Researcher: The target is a DUF4258 domain-containing protein from Actinomycetes.
Target sequence: MRIRVTRSARKYRIGNGHIIAALVSADAPIIDGDARTYVGVDDRGVALEIVVVPDDRRPGGWAVIHAMPTSYRIRSVGGEHREG
Starting nanobody, the first baseline, with residues numbered straight along the chain: QVQLVESGGGLVQAGGSLTLSCVASGRTSSIRVMGWFRQAPGKEREFVAAINLKGGTTNYADSVKGRFTISRDDAKNTVYLQMNSLKPEETAVYYCAAIAAIDPGNSGEFEFYWGQGTQVTVSS

The predicted pose of the binder on its target:
Amino acid sequence: MRIRVTRSARKYRIGNGHIIAALVSADAPIIDGDARTYVGVDDRGVALEIVVVPDDRRPGGWAVIHAMPTSYRIRSVGGEHREG
Amino acid sequence: QVQLVESGGGLVQAGGSLTLSCVASGRTSSIRVMGWFRQAPGKEREFVAAINLKGGTTNYADSVKGRFTISRDDAKNTVYLQMNSLKPEETAVYYCAAIAAIDPGNSGEFEFYWGQGTQVTVSS
Repeated sequence: MRIRVTRSARKYRIGNGHIIAALVSADAPIIDGDARTYVGVDDRGVALEIVVVPDDRRPGGWAVIHAMPTSYRIRSVGGEHREG
Repeated sequence: QVQLVESGGGLVQAGGSLTLSCVASGRTSSIRVMGWFRQAPGKEREFVAAINLKGGTTNYADSVKGRFTISRDDAKNTVYLQMNSLKPEETAVYYCAAIAAIDPGNSGEFEFYWGQGTQVTVSS
């Protein structure tokens, strides 16, 4: 199984090694269409949210399109995160 | 390409200990992470432990923390899983896994490799 980390996955500047470490330790993904969302703990102890989709360059492979610390999704108590 | 061979599985009584070994061969310098997964009958394969070969950082499934220890011997291209205080529900086939960087360029490409598995049976 091949995995390619794309430029879009570097929006939060998470290094490739940290992404791979989190994927290895992640529980079963949430599946939404072709996308799979993993949450795992990387080699630094940081919980990462990682989204993969089928790799359009390599049939049978996966492309990481998003990698973000889960802490960036924390909703503040004083303001609900509601956008419609 | 990377090849992984597990050994050390067997029958052990509950509360006992067992050490699994995984020897890597082939393009071992490309390996970034090695680890262990297990699959019990009728269940999905689940993560057990991993070690990052750069820096030596380890991660464990919550269910095994404090009882299992992953370690490595770089001279032998081998990782070990020391399993203490074993429980009957830990009966499973244990698989070694490795994640290797596919050669150079700046593509960020990786490949997963699996061993053949070794049976661990914990009797009560």
The structures and binding outcomes discussed here are all computed by a structure prediction model, and none has been measured.

Researcher: The first mutant is N52L/I99F/S107N/F112H, with one edit in CDR2 and three in CDR3. Does this set hurt the binder's binding?

Modeller: Yes, it is predicted to hurt binding badly, and the baseline stays as it was. In the baseline, N52 rests against the target's D43, and I99 sits on I20 and V24, two greasy residues of a target helix. F112 covers M1 and I3 on the target's edge strand and also pairs with M1 backbone to backbone, while S107 has no steady contact. The model can't place the mutant reliably, so there are no new contacts to compare. Histidine is more polar than the phenylalanine it replaces beside M1 and I3, which may contribute, but four edits arrive together and none can be singled out.

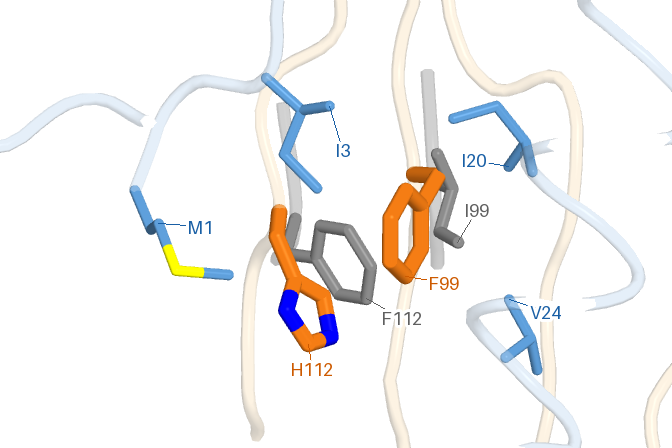
The I99F and F112H edits, with the old side chains in gray, the new ones in orange and target residues M1, I3, I20 and V24 in blue. Each close-up shows one of several predicted models, with close polar atoms joined by dashes; the description keeps to bonds found in a majority of the models.

Researcher: Next is N52R/G108D/F110V/F112Y, on the same baseline. Can it be regarded as beneficial for engagement of the target?

Modeller: No, the prediction is strongly detrimental, and all four edits are dropped. G108 and F110 belong to the stretch of CDR3 that pairs with the target's edge strand, bonding backbone to backbone with V5 and I3 respectively. The F110 side chain also covers V5, N16 and I20. Again the mutant has no dependable pose, so the fate of those contacts is unknown. Valine is much smaller than phenylalanine and might fill that surface poorly, though the set doesn't isolate it.

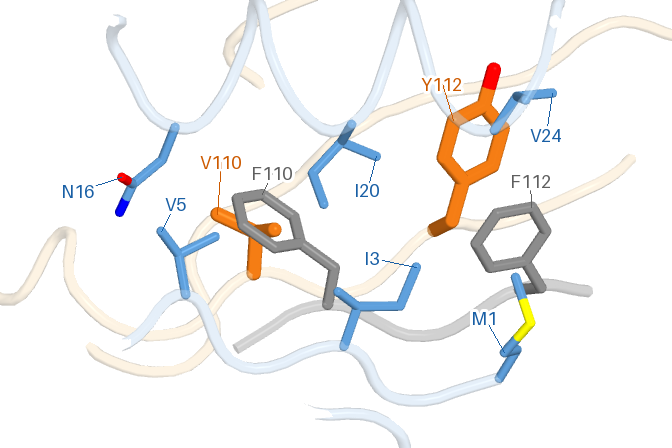
The F110V and F112Y edits, with target residues M1, I3, V5, N16, I20 and V24.

Researcher: Now I99P/I102F/S107N/F110H, all in CDR3. Describe the change in predicted affinity.

Modeller: Predicted affinity falls sharply, so the baseline is still the starting design. Before the edits, I99 lies on the target's I20 and V24, I102 on R2, and F110 on V5, N16 and I20. No trustworthy arrangement emerges for the mutant. Proline is rigid and could disturb the loop, but that is only a possibility, because the four edits can't be separated.

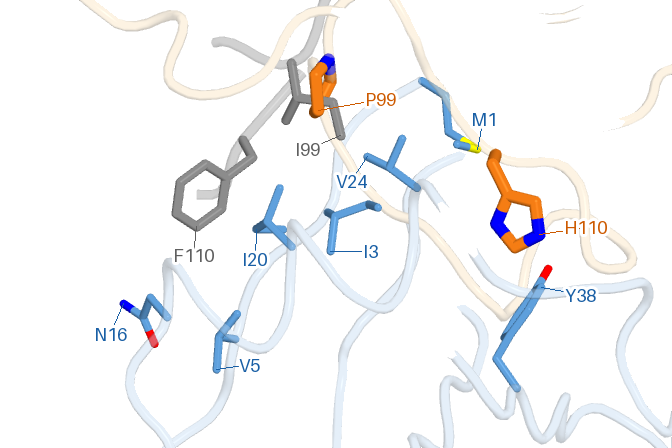
The I99P and F110H edits, with the mutant laid onto the earlier design's pose beside target residues M1, I3, V5, N16, I20, V24 and Y38.

Researcher: The next mutant is S107D/G108D/E109N/F110W, four neighbours in CDR3. Does it hurt the binder's binding?

Modeller: No, it is predicted to help, and by a large margin. All four edits carry forward into a new baseline. S107 had no steady contact, whereas D107 hydrogen-bonds to the target's N16 through both its backbone and its side chain. D108 keeps the backbone pairing with V5 and adds a hydrogen bond to N16. W110 keeps the backbone pairing with I3 and lies over N16, G17 and I20, giving up V5. One contact is lost outright: E109 had a salt bridge with R58, and N109 only grazes I3 and R4. The new polar contacts around N16 plausibly outweigh that loss, but the credit belongs to the set.

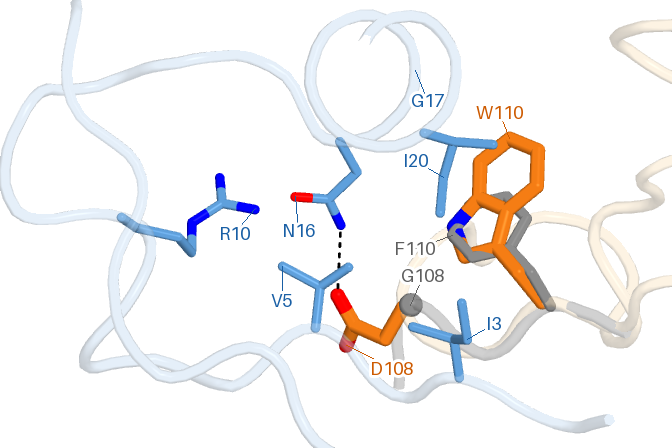
The G108D and F110W edits, with target residues I3, V5, R10, N16, G17 and I20.

Researcher: On that new baseline, take N59G in CDR2. Can it be regarded as beneficial for engagement of the target?

Modeller: No, it is predicted to be highly detrimental, so N59 stays. The asparagine only brushes the target's S25, V41 and D42, and glycine, with no side chain, has no steady contact at all. Such light touches seem too little to account for so large a drop, so the contacts leave part of it unexplained.

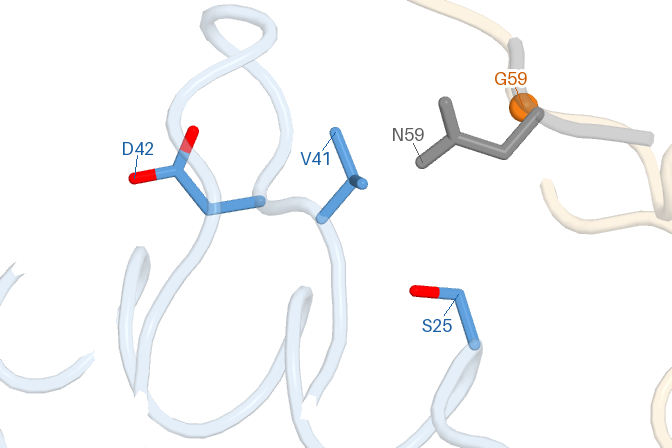
The N59G edit, with target residues S25, V41 and D42.

Researcher: F112H now comes alone. Describe the change in predicted affinity.

Modeller: Predicted affinity falls a long way, and F112 is kept. The phenylalanine covers M1, I3 and V24 of the target. H112 keeps the backbone pairing with M1 and some packing there, but loses I3 and V24. The likely reason is that histidine is more polar and suits this greasy patch less well. Here the edit is isolated, so the fall belongs to it.

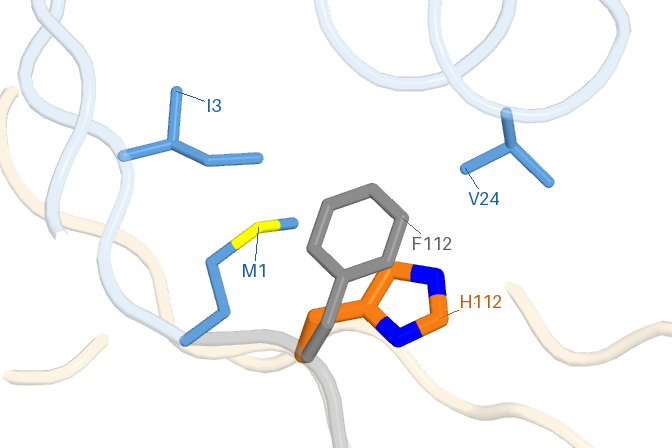
The F112H edit, with target residues M1, I3 and V24.

Researcher: What about D108P by itself? Does it hurt the binder's binding?

Modeller: Yes, severely, according to the prediction, and D108 remains in the baseline. The aspartate bonds to the target twice, pairing with V5 through the backbone and hydrogen-bonding to N16. With proline the model finds no reliable pose. Proline is rigid and has no polar side chain, so it probably can't replace what D108 does there.

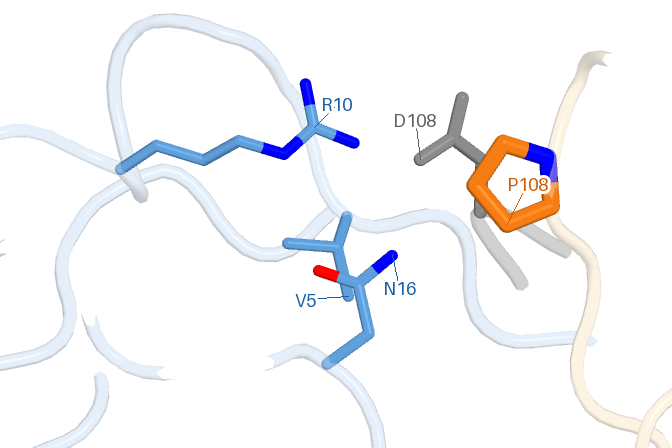
The D108P edit, with target residues V5, R10 and N16.

Researcher: Next is A50L/N59Y/I102S/D108N, split between CDR2 and CDR3. Can it be regarded as beneficial?

Modeller: No, the predicted effect is strongly detrimental, and none of the four is kept. A50 sits lightly against the target's V24, N59 grazes S25, V41 and D42, I102 rests on R2, and D108 holds V5 and N16. The mutant's pose is too uncertain to show what replaces these contacts. D108N removes a negative charge and I102S removes a greasy side chain, but the result can't be assigned to either.

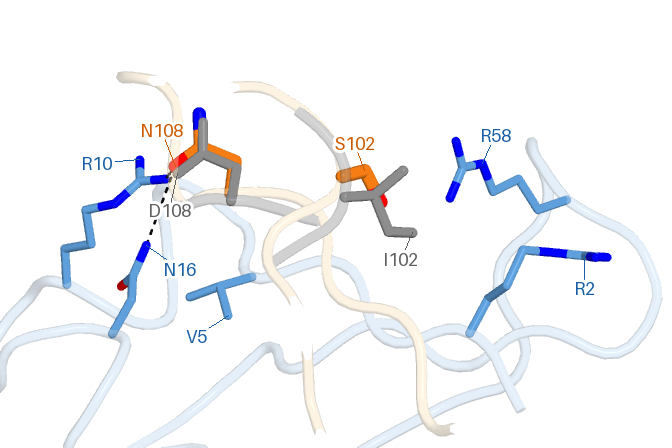
The I102S and D108N edits, with target residues R2, V5, R10, N16 and R58.

Researcher: Then D108W alone. Describe the change in predicted affinity.

Modeller: Predicted affinity falls, though less drastically than with D108P, and the aspartate stays. W108 keeps the backbone pairing with V5 and spreads over V5, T6, R7, R10 and N16, but the hydrogen bond to N16 is gone. Its neighbour W110 also loses its packing on N16 and G17. The bulky new side chain probably disturbs that neighbour, so a wider contact area doesn't bring a better prediction.

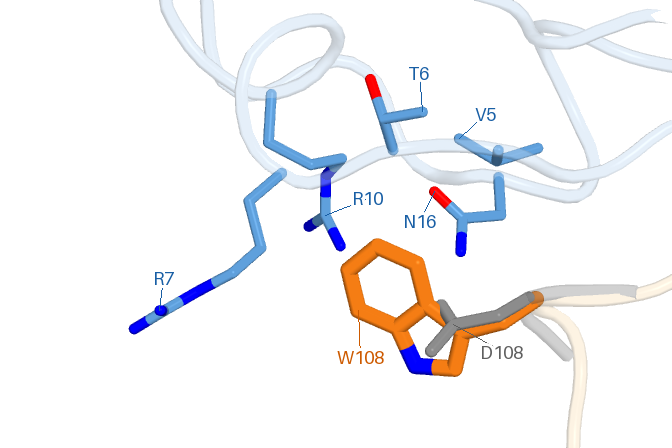
The D108W edit, with target residues V5, T6, R7, R10 and N16.

Researcher: W110L is next, again a single edit. Does it hurt the binder's binding?

Modeller: No, binding is predicted to be essentially unchanged, and the baseline keeps W110. L110 holds the backbone pairing with I3 and the packing on I20, but gives up N16 and G17. Elsewhere, D107 loses its side-chain hydrogen bond to N16 and its packing there, and I99 loses V24. In return, V33 packs on G17 and I20, and N52 gains a hydrogen bond to D43. These gains and losses may roughly cancel. Both side chains are hydrophobic, which suits I20.

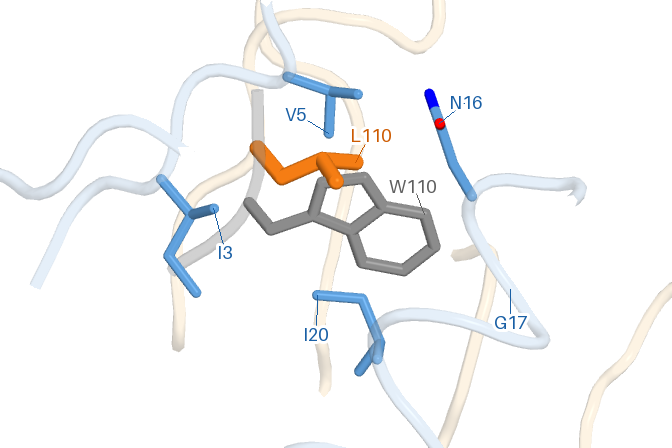
The W110L edit, with target residues I3, V5, N16, G17 and I20.

Researcher: Now V33S, in CDR1. Can it be regarded as beneficial for engagement of the target?

Modeller: No, it is predicted to be strongly detrimental, so V33 stays. Both valine and serine pack on the target's V24. With serine, F47 gains a backbone hydrogen bond to D27, while W110 loses N16 and G17. W110L gave up those same two contacts at no predicted cost, so their loss alone is a weak explanation. Serine's smaller, more polar side chain is probably a poorer partner for V24, but the contacts don't account for the size of the drop.

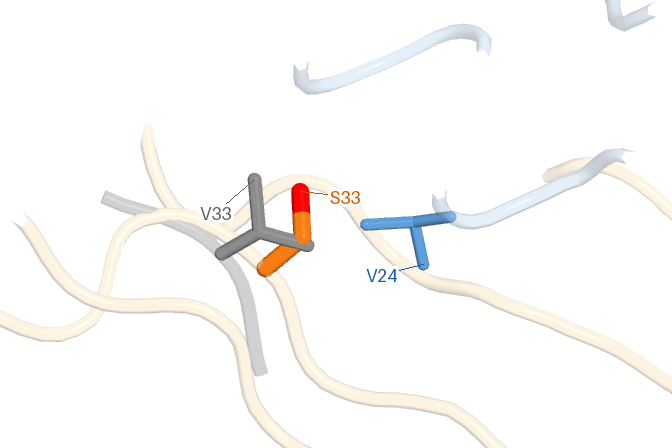
The V33S edit, with target residue V24.

Researcher: On the same baseline, N52I in CDR2. Describe the change in predicted affinity.

Modeller: Predicted affinity rises, and N52I joins the four CDR3 edits in a new baseline. N52 barely reaches the target's D43, while I52 packs against it. The fuller contact may help, although a greasy side chain beside a charged residue isn't an obvious match, and the contacts explain the gain only in part.

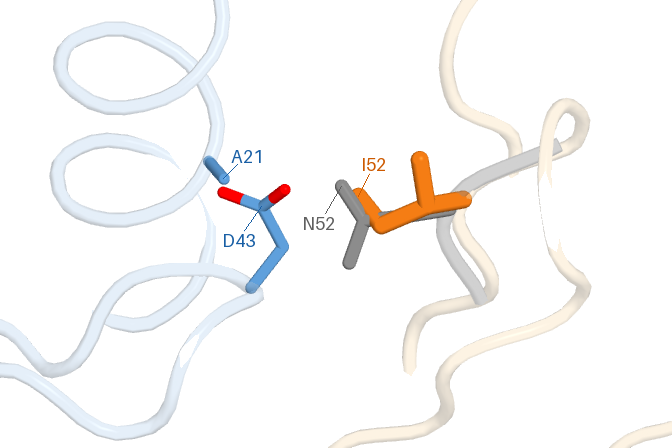
The N52I edit, with target residues A21 and D43.

Researcher: From there, A50Q/I52M/D107S/W110F. Does this mutant hurt the binder's binding?

Modeller: Yes, it is predicted to bind less well, and the baseline is unchanged. CDR2 actually gains contacts: the Q50 side chain hydrogen-bonds to the backbone of A21 and packs on A21 and V24, while M52 touches A21 as well as D43. On the other side, S107 keeps only its backbone hydrogen bond to N16, F110 trades G17 for V5, and N59 loses a hydrogen bond to S25. Serine is shorter than aspartate and uncharged, which may explain the weaker hold on N16. Which edit drives the overall result stays open.

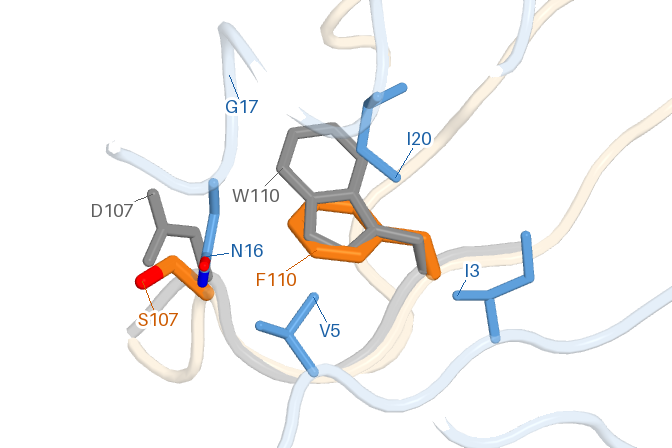
The D107S and W110F edits, with target residues I3, V5, N16, G17 and I20.

Researcher: Next, V33L/I99V/N109D/F112M. Can it be regarded as beneficial?

Modeller: No, it is predicted to be detrimental, and all four edits are set aside. L33 packs on A21 and V24, where V33 only skims V24. V99 keeps I20 but loses V24, as might be expected of a smaller side chain. D109 gives up packing on R4 for a salt bridge with R58, and M112 shows the same contacts with M1 as F112. Restoring a salt bridge to R58 doesn't rescue the set, and the contacts don't reveal which edit costs most.

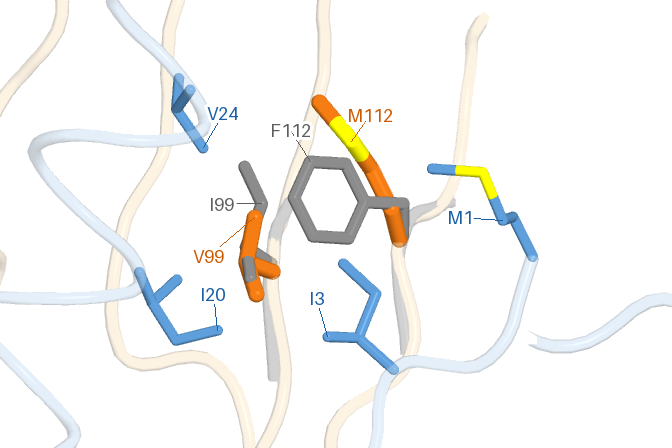
The I99V and F112M edits, with target residues M1, I3, I20 and V24.

Researcher: And I102P/D108L/N109Y/F112L, all in CDR3? Describe the change in predicted affinity.

Modeller: Predicted affinity falls heavily, and the baseline stands. I102 packs on R2, D108 bonds to V5 and N16, N109 lies on R4, and F112 holds M1. No dependable pose survives the four edits. Leucine has no polar group with which to replace D108's hydrogen bond to N16, but that is one suspect among four.

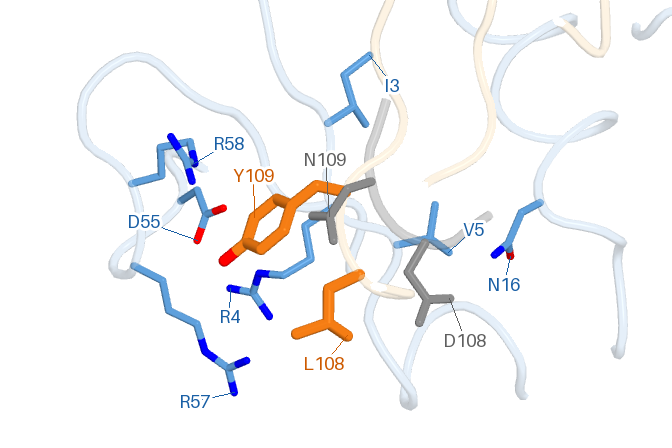
The D108L and N109Y edits, with target residues I3, R4, V5, N16, D55, R57 and R58.

Researcher: Take F112M on its own, then. Does it hurt the binder's binding?

Modeller: Yes, the prediction is weaker binding, so F112 stays. Both residues pair with M1 through the backbone and pack on its side chain, so the listed contacts are identical and don't explain the loss. Methionine lacks phenylalanine's aromatic ring, which may matter here.

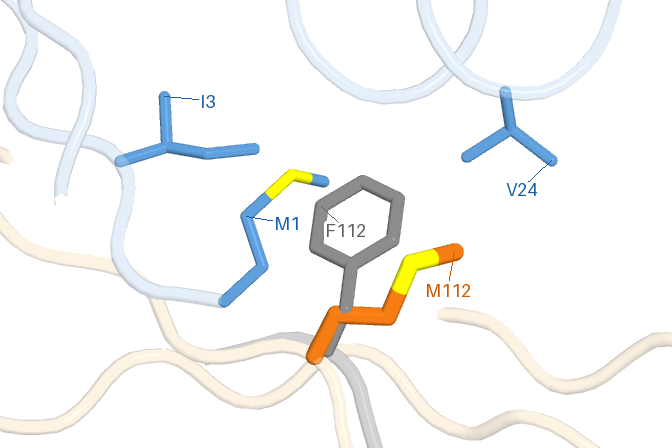
The F112M edit, with target residues M1, I3 and V24.

Researcher: And F112Y, which keeps the ring? Can it be regarded as beneficial for engagement of the target?

Modeller: No, it is predicted to be detrimental, and F112 is retained. Y112 keeps the backbone pairing and packing with M1 and even adds I3. The contacts therefore don't explain the fall. Tyrosine's added hydroxyl makes it more polar, which may be unwelcome beside these greasy residues.

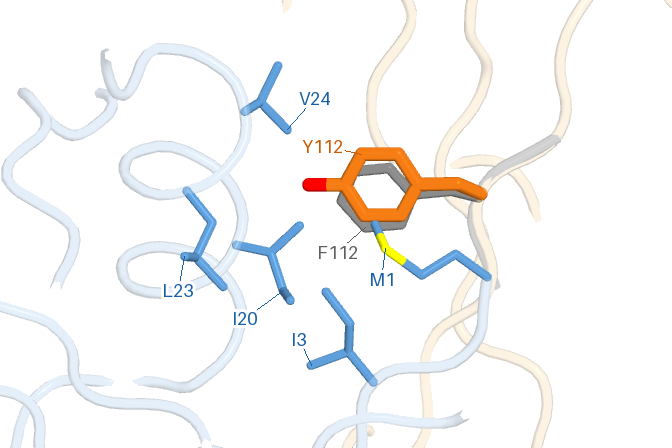
The F112Y edit, with target residues M1, I3, I20, L23 and V24.

Researcher: Which design is the best overall, then?

Modeller: It is the baseline carrying N52I/S107D/G108D/E109N/F110W, predicted to bind far better than the starting nanobody. Whether it binds in reality is unknown.
Final sequence: QVQLVESGGGLVQAGGSLTLSCVASGRTSSIRVMGWFRQAPGKEREFVAAIILKGGTTNYADSVKGRFTISRDDAKNTVYLQMNSLKPEETAVYYCAAIAAIDPGNDDNWEFYWGQGTQVTVSS

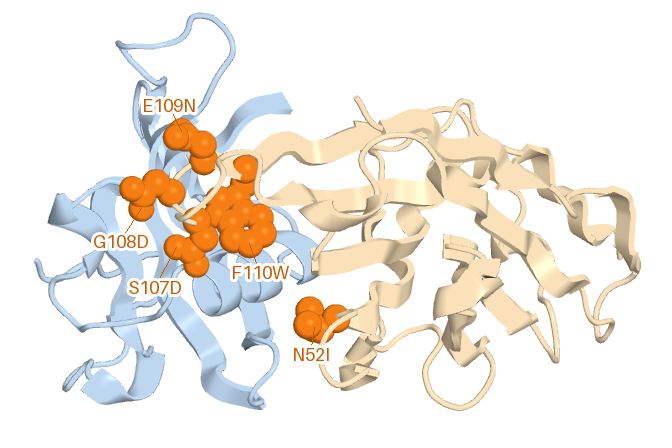
The whole final complex, with the target in pale blue, the binder in pale orange and the side chains that differ from the start as orange spheres.

Researcher: What does this target want from a binder?

Modeller: The predictions favor a CDR3 that pairs with the target's edge strand through backbone bonds to M1, I3 and V5, while its side chains reach the neighbouring helix. Position 112 wants phenylalanine: histidine, methionine and tyrosine each lose when tested alone, even though all three keep the bond to M1. Position 108 favors aspartate, which also bonds to N16. Proline and tryptophan lose there on their own, while asparagine and leucine appear only in losing sets.

Position 110 wants a sizeable hydrophobic side chain over I20, and tryptophan and leucine are predicted to be about equal. Aspartate at 107 looks useful for holding N16, but it arrived with three other edits and was never isolated. The salt bridge from position 109 to R58 seems dispensable, since the best design lacks it, though no single edit tests this.

Around the helix, position 33 favors valine over the smaller, polar serine. I99 covers I20 and V24, but its replacements were tried only in groups. In CDR2, isoleucine at 52 is favored over asparagine, and N59 should not be cut back to glycine. E111 forms a salt bridge with R2 and was never changed, so keeping it is cautious rather than proven.

What to avoid is polar substitution on the greasy patch, proline at 108, and bulk that adds contacts while disturbing its neighbours.